# A nanobody against a bacterial PemK-like protein

Target sequence: MPLTFHPPTGTIVICDFGTGFVPPEMVKVRPVVIVSPRFRNRLGLCTVVPLSSTEPSPLERYHHLLSSGAYPPARSPMWAKCDMLSTVSLARLDRIKVRGEGGKRGYCTFQMPADDLQAIQQCVRVALGLMDN

Starting nanobody, numbered sequentially along the chain: QVQLQESGGGLVQAGGSLRLSCAASGSISSDDLGGWYRQAPGKQRELVAVIYRFVTFDADSVKGRFTISRDNAKNTVYLQMDSLRPEDTAVYYCNAKIPNGGGREYWGQGTQVTVSS

Folding the sequences together gives this model.
Amino acid sequence: MPLTFHPPTGTIVICDFGTGFVPPEMVKVRPVVIVSPRFRNRLGLCTVVPLSSTEPSPLERYHHLLSSGAYPPARSPMWAKCDMLSTVSLARLDRIKVRGEGGKRGYCTFQMPADDLQAIQQCVRVALGLMDN
Amino acid sequence: QVQLQESGGGLVQAGGSLRLSCAASGSISSDDLGGWYRQAPGKQRELVAVIYRFVTFDADSVKGRFTISRDNAKNTVYLQMDSLRPEDTAVYYCNAKIPNGGGREYWGQGTQVTVSS
């Protein structure tokens, strides 16, 4: 079931980039972190940063390596690719499928740890050319 | 130009400890992605641990036993290896990747770690 409201900033959800996106844009289903705040008059939209187990090549200052456990399903290093920041419809967003006890399907969201979220926000500023040195 | 030199390898009994060092011969910053990889005979090189800014990540096979750290004043990245097992026997390589460096990365020559039972 797609989301029907803007989740709190830092919420990790799944995003379907499959329809309407073209390479080299993100074109797959990926976890994302919500980086927009809830604005009273901005309905049906979230701004997101995709998360990926693919190590960025080349490595750039707008890439952030997530702390262990920041995305609990991860089995390898996870990166926030802050240059691929996108504004998407809530209709593209859904909760993350997780395995419950006995292999039963469940659905949940996760929260980005505060230090990782702060680093991602700085990496977004770098990606937009907004340097705070 | 950065050159990386590993040290601290050797022969150790199972359950023992070693500390590997990777000294850089140029400026290394906390903005560089530091890593340790290993390659056992007949196997592909595998990631052991990485350190980037305030974040570390350890591979599942070494989690809880190995700790990566960095001393920027000494331009050195460390791998503390505790509770060593024969399966940890490998050549260990350090790696540094430079952000905003056009894909620039550096590798050490490797140091042998042998864990006897």
């Amino acid at each position: 079931m797609p989301l029907t409201f803007h989740p709190p900033t830092g919420t990790i959800v799944i995003c379907d980039f499959g329809t309407g996106f073209v390479p080299p844009e993100m074109v797959k289903v990926r976890p994302v972190v919500i980086v927009s705040p809830r604005f009273r008059n901005r309905l049906g939209l979230c701004t997101v940063v995709p998360l990926s187990s693919t190590e960025p090549s080349p490595l750039e200052r707008y890439h952030h390596l997530l702390s262990s456990g920041a995305y609990p399903p991860a089995r390898s290093p996870m990166w926030a690719k802050c240059d691929m920041l996108s504004t998407v419809s809530l209709a593209r967003l859904d909760r993350i499928k997780v395995r419950g006890e006995g292999g039963k399907r469940g659905y949940c969201t996760f929260q980005m740890p505060a230090d990782d979220l702060q680093a991602i926000q700085q990496c977004v500023r770098v990606a937009l050319g907004l340097m705070d040195n | 130009q950065v050159q990386l030199q590993e040290s601290g390898g050797g022969l150790v009994q199972a359950g023992g400890s070693l500390r590997l060092s990777c000294a850089a011969s140029g400026s290394i910053s906390s903005d560089d992605l530091g890593g340790w990889y290993r390659q056992a005979p007949g196997k592909q090189r595998e990631l052991v641990a990485v350190i980037y800014r305030f974040v570390t990540f350890d591979a599942d096979s070494v989690k809880g036993r190995f700790t990566i750290s960095r001393d920027n004043a000494k331009n050195t990245v460390y791998l503390q290896m505790d509770s060593l097992r024969p399966e940890d026997t490998a050549v260990y390589y350090c790696n540094a990747k430079i952000p905003n460096g056009g894909g620039r990365e550096y590798w050490g020559q490797g140091t042998q770690v042998t864990v006897s039972s």

All structures and binding outcomes here are computed predictions, not measurements.

## Round 1: Lys97→Trp + Asn100→Tyr

The binder bearing these CDR3 replacements is predicted to stick far worse than the baseline, the starting nanobody. Originally, Lys97 forms a salt bridge with target Glu55, while Asn100 touches target Arg61 and hydrogen-bonds to target Leu59, backbone to backbone. The variant cannot be placed reliably; lost charge pairing and added bulk are both plausible causes.

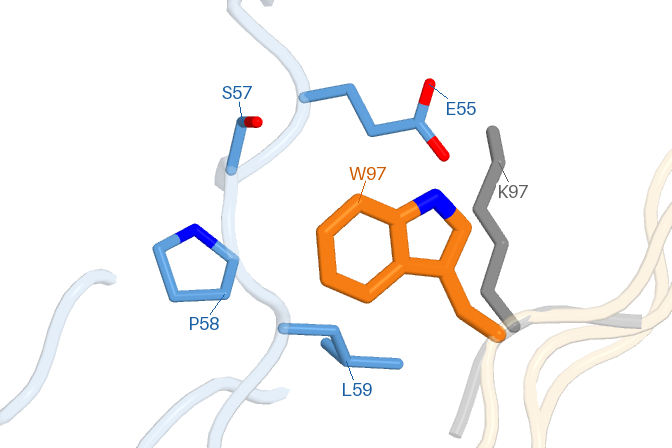
Lys97→Trp beside target Glu55 and Leu59, with the old side chain gray, the new one orange and target residues blue. Only one of the repeated predictions is pictured each time, with dashes for its possible hydrogen bonds; some don't hold up in repeat predictions, and the text doesn't count them.

## Round 2: Val55→Ile + Asn100→Lys

This pair pushes predicted binding sharply downward. Val55, in CDR2, rests against target Leu65, Leu66 and Ser67. No dependable complex emerges, but isoleucine may crowd that stretch, or lysine may be repelled by target Arg61.

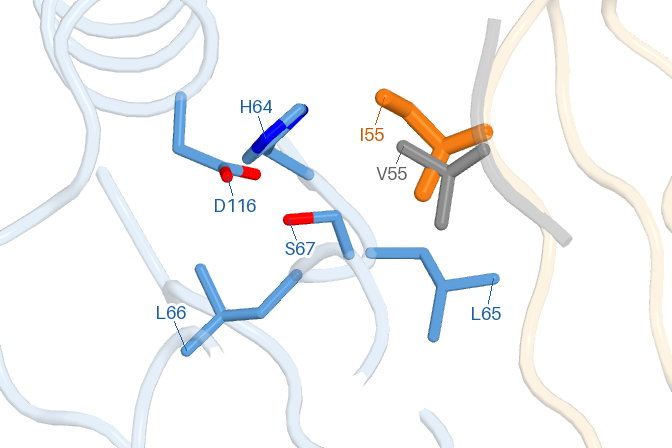
Val55→Ile beside target Leu65, Leu66 and Ser67.

## Round 3: Arg53→Ser + Pro99→Asn

Swap these in and the modelled nanobody ends up a much weaker binder. Arg53, in CDR2, only grazes the target, whereas Pro99, in CDR3, lies against target Leu59, Glu60 and Arg61. Polar asparagine may fill proline's place poorly, though the variant's own contacts are uncertain.

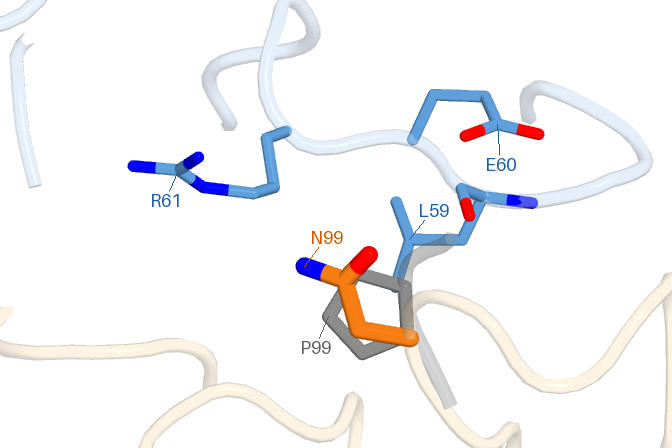
Pro99→Asn beside target Leu59, Glu60 and Arg61.

## Round 4: Phe54→Tyr + Lys97→Asn

This variant is expected to be less able to bind. Phe54, in CDR2, touches target His64, Asp115 and Ala119, but tyrosine finds no lasting partner. Asn97 meets target Leu59 and trades the salt bridge to target Glu55 for a hydrogen bond, probably a poorer match for a carboxylate. Binder Pro99 also loses target Arg61.

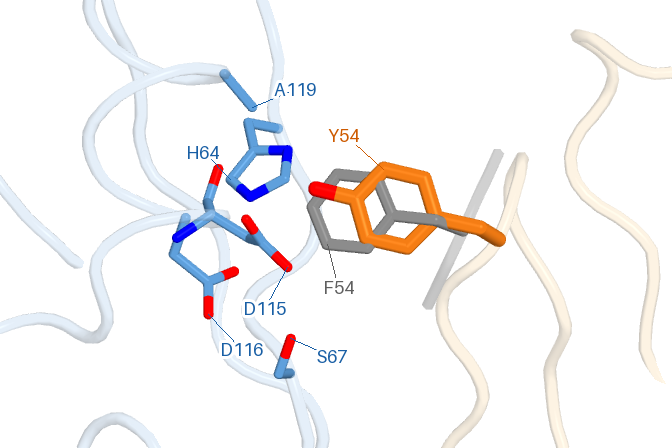
Phe54→Tyr near target His64, Asp115 and Ala119.

## Round 5: Phe54→Asn + Lys97→His

Placed in the baseline, these replacements cause a large unfavorable shift in computed binding. No credible bound arrangement is found. Histidine is shorter than lysine and mostly uncharged, so it may fail to pair with target Glu55, although its effect cannot be separated from that of Asn54.

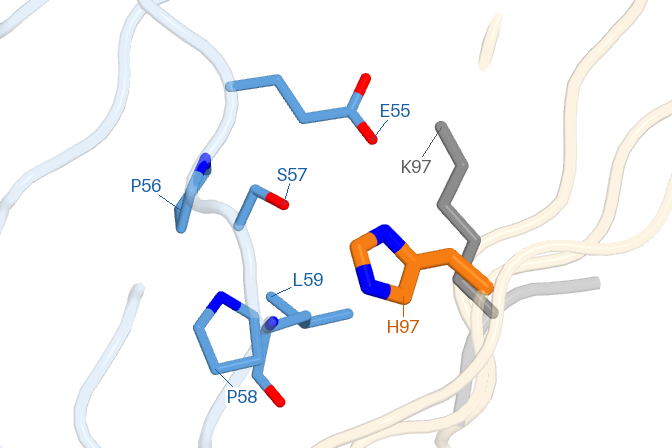
Lys97→His beside target Glu55, Pro56 and Leu59.

## Round 6: Leu33→Pro + Pro99→Arg

The prediction for this pair is strongly affinity-reducing. Leu33, in CDR1, makes hydrophobic contact with target Leu59 and Trp79. The variant's placement is unresolved, but proline could distort the binder's backbone, and arginine would bring a like charge toward target Arg61.

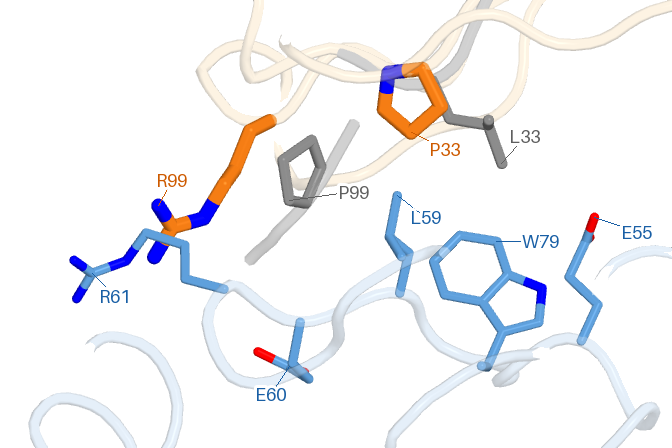
Leu33→Pro + Pro99→Arg, overlaid on the baseline's pose, near target Leu59, Arg61 and Trp79.

## Round 7: Leu33→Val + Phe54→Lys

With these replacements, the binder is predicted to hold the target far less well than the baseline. Valine may be too short to reach target Leu59 and Trp79 as leucine does, and lysine puts a charge where a ring lay. Without a trustworthy complex, neither can be singled out.

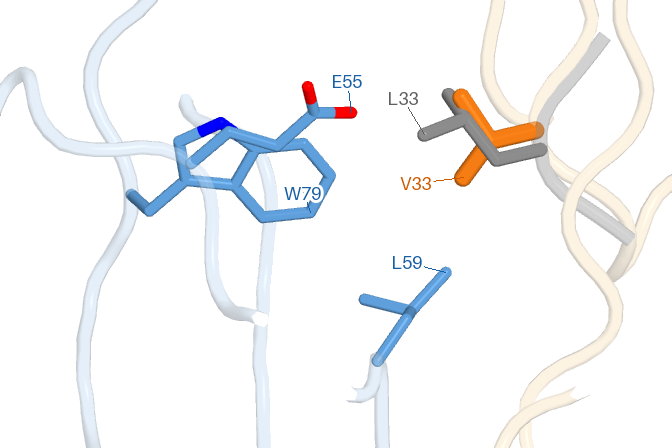
Leu33→Val beside target Glu55, Leu59 and Trp79.

## Round 8: Tyr52→Leu + Pro99→Ile

Together these push modelled binding downward. Leu52, in CDR2, keeps tyrosine's contacts with target Leu65 and Trp79, and Ile99 keeps proline's partners. The losses lie elsewhere: binder Leu33 leaves target Leu59, and binder Phe54 leaves target His64 and Asp115. The new shapes may seat the nanobody differently.

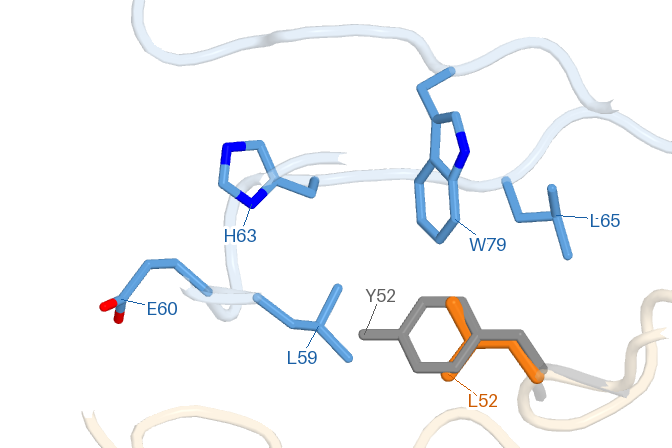
Tyr52→Leu beside target His63, Leu65 and Trp79.

## Round 9: Leu33→Val + Phe57→Tyr

Make these two replacements and the predicted result is a much weaker binder. Phe57, in CDR2, leans on target Ser76 and Pro77, and tyrosine preserves that ring while adding a hydroxyl. Valine again shortens the side chain facing target Trp79, a possible cost, but the modelled complex is too uncertain to show the cause.

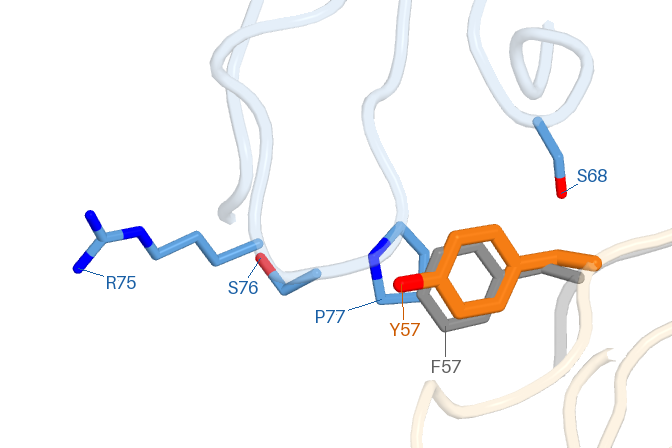
Phe57→Tyr beside target Arg75, Ser76 and Pro77.

## Round 10: Phe54→Ser + Gly103→Val

These changes are expected to leave the nanobody less able to bind. Ser54 retains none of phenylalanine's contacts, and neighboring Val55 loses target Leu66. In CDR3, Val103 merely brushes target Ser57 and Pro58, much as glycine brushed Pro58. Valine might restrict the loop, but the contacts do not settle which replacement matters.

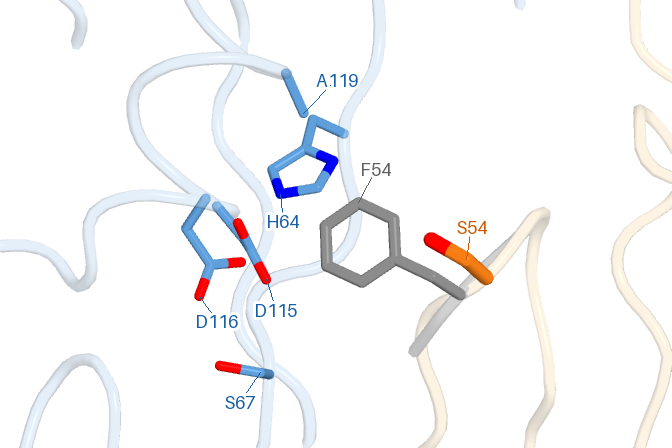
Phe54→Ser near target His64, Asp115 and Ala119.

## Round 11: Tyr52→Trp + Phe54→Tyr

Introduced into the baseline, still the starting nanobody, this pair shifts predicted binding unfavorably. Trp52 reaches target Leu59 as well as Leu65 and Trp79, while Tyr54 again makes no stable contact. Binder Val55 and Pro99 lose target Leu66 and Arg61, respectively, suggesting that the larger side chains disturb the surrounding fit.

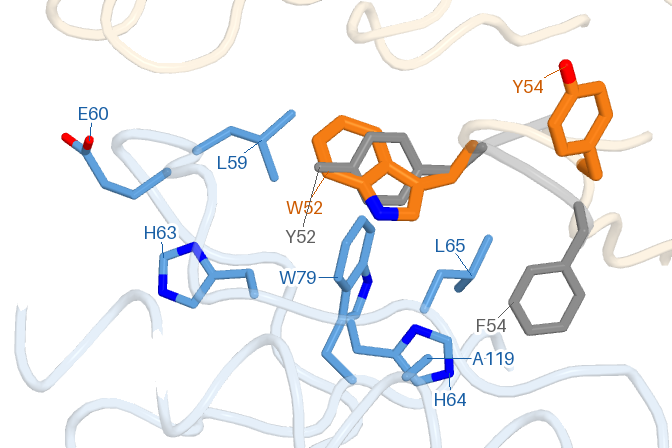
Tyr52→Trp + Phe54→Tyr near target Leu59, His64, Leu65 and Trp79.

## Round 12: Phe57→Tyr + Pro99→Leu

This pair is computed to be affinity-enhancing, and the variant becomes the baseline. Tyr57 stays against target Ser76 and Pro77 and adds a hydrogen bond to the backbone of target Arg75. Leu99 keeps target Glu60 and Arg61 but releases Leu59.

Nearby, binder Tyr52 and Arg53 gain hydrogen bonds to the backbone of target His63. Binder Leu33 shifts from target Leu59 to Glu55, and binder Asn100 loses its backbone bond. The new bonds plausibly outweigh the losses. Since Tyr57 is accommodated here, Val33 looks the likelier liability in round 9.

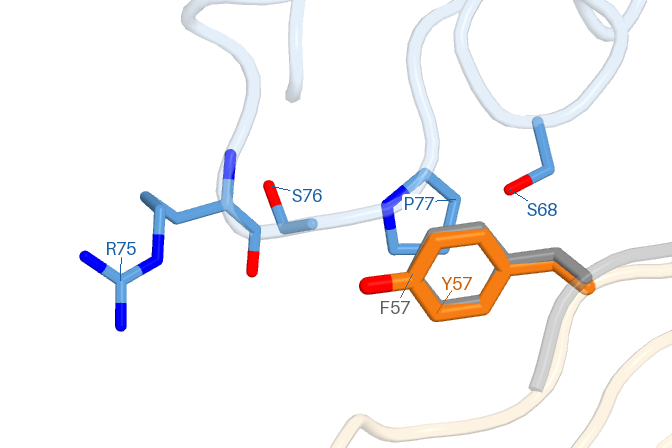
Phe57→Tyr with target Ser68, Arg75, Ser76 and Pro77.

## Round 13: Leu33→Arg + Tyr52→Arg

The binder bearing both arginines is predicted to stick better than the baseline, and both are carried forward. Arg33 still touches target Trp79 and turns a simple contact with target Glu55 into a salt bridge. Arg52 preserves tyrosine's contacts with target Leu59, Leu65 and Trp79 and its bond to the His63 backbone, adding another to the backbone of target Glu60. Binder Asn100 takes over the backbone bond to target Leu59 from binder Gly103.

Arginine seems suited to both sites because its hydrocarbon stem can cover nonpolar surface while its charged tip reaches oxygen atoms beyond.

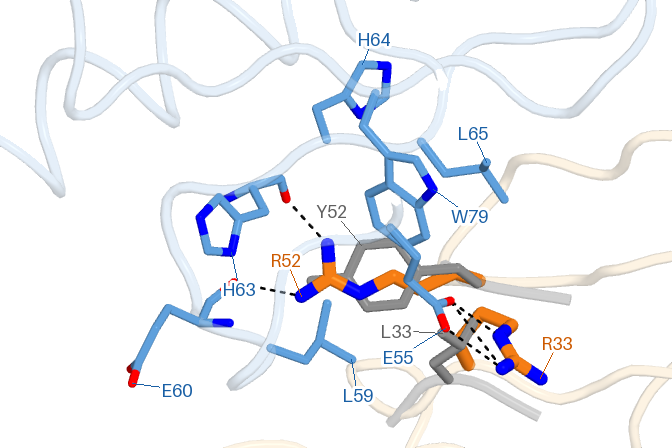
Leu33→Arg + Tyr52→Arg among target Glu55, Glu60, His63 and Trp79.

## Round 14: Asp32→Ile + Arg33→Tyr

These CDR1 replacements drive computed binding steeply downward. Asp32 only skims target Leu59, and isoleucine has no consistent partner. Tyr33 lies against target Glu55, Leu65 and Trp79 but cannot form the salt bridge, and the bonds from binder Arg53 and Asn100 to target His63 and Leu59 disappear. Added packing apparently fails to repay these polar losses.

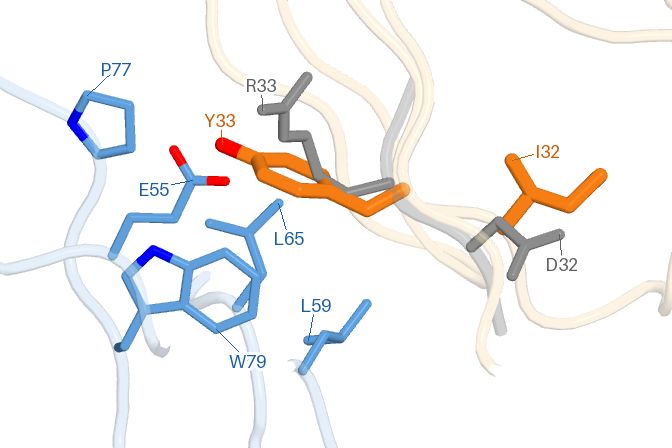
Asp32→Ile + Arg33→Tyr near target Glu55, Leu59, Leu65 and Trp79.

## Round 15: Phe54→Gly + Asn100→Gly

Swap in two glycines and the nanobody ends up a stronger predicted binder, and the new baseline. Gly100 keeps the backbone bond to target Leu59, which needs no side chain. Gly54 gives up phenylalanine's contacts, and binder Val55 loses target Leu66.

The contacts do not explain the gain, though glycine may let either loop turn with less strain. In this setting the Phe54 ring is dispensable, so its removal need not account for the earlier declines.

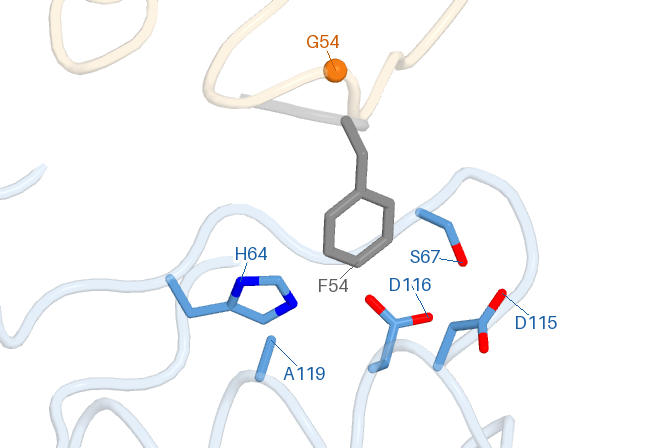
Phe54→Gly near target His64, Asp115 and Ala119.

## Round 16: Arg52→Leu + Gly103→Gln

Placed in the baseline, this pair shifts modelled binding unfavorably. Leu52 still touches target Leu59, Leu65 and Trp79, but cannot hydrogen-bond to the target backbone at Glu60 and His63. Binder Arg53 and Tyr57 also lose bonds to the backbones of target Arg61 and Arg75. Gln103 settles against target Ser57, and binder Asp31 gains a salt bridge with target Arg61, apparently too little compensation.

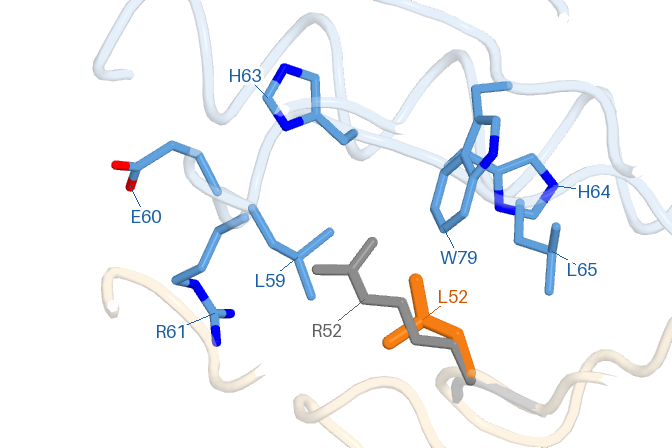
Arg52→Leu among target Glu60, His63, Leu65 and Trp79.

## The resulting design

The best design is that of round 15, carrying Leu33→Arg + Tyr52→Arg + Phe54→Gly + Phe57→Tyr + Pro99→Leu + Asn100→Gly. It is predicted to bind far better than the starting nanobody, through a confidently modelled interface.

Final sequence: QVQLQESGGGLVQAGGSLRLSCAASGSISSDDRGGWYRQAPGKQRELVAVIRRGVTYDADSVKGRFTISRDNAKNTVYLQMDSLRPEDTAVYYCNAKILGGGGREYWGQGTQVTVSS

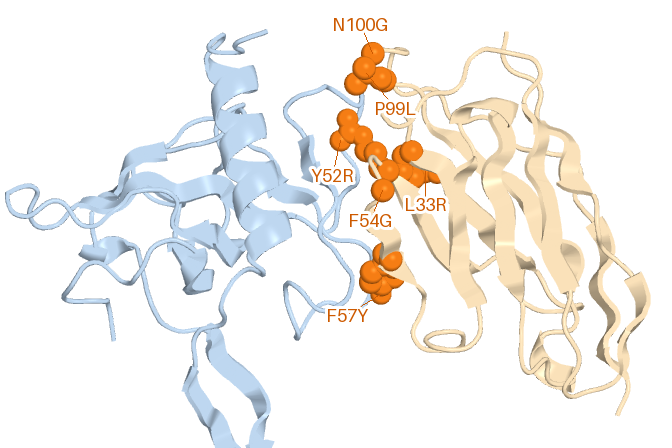
The final complex, with the target pale blue, the binder pale orange and side chains that differ from the start as orange spheres.

## What this target wants from a binder

The predictions favor side chains that cover target Leu59, Leu65, Pro77 and Trp79 while also bonding to nearby backbone or charge. On the binder, that means Arg52 reaching target Glu60 and His63, Tyr57 reaching target Arg75 and Ser76, and the positive charges of Arg33 and Lys97 facing target Glu55. Nonpolar Leu47, Val50, Val55 and Leu99 complete the binder's packing, while its Arg53, Thr56, Asp58 and Gly100 add hydrogen bonds. Glycines at 54 and 100 are favored together.

The predictions disfavor variants that remove the charge at 97, put valine, proline or tyrosine at 33, use leucine or tryptophan at 52, or add bulk at 100 or 103. Asparagine or arginine at 99 also accompanies weaker predicted binding. Because all replacements come in pairs, each preference for a single position remains an inference.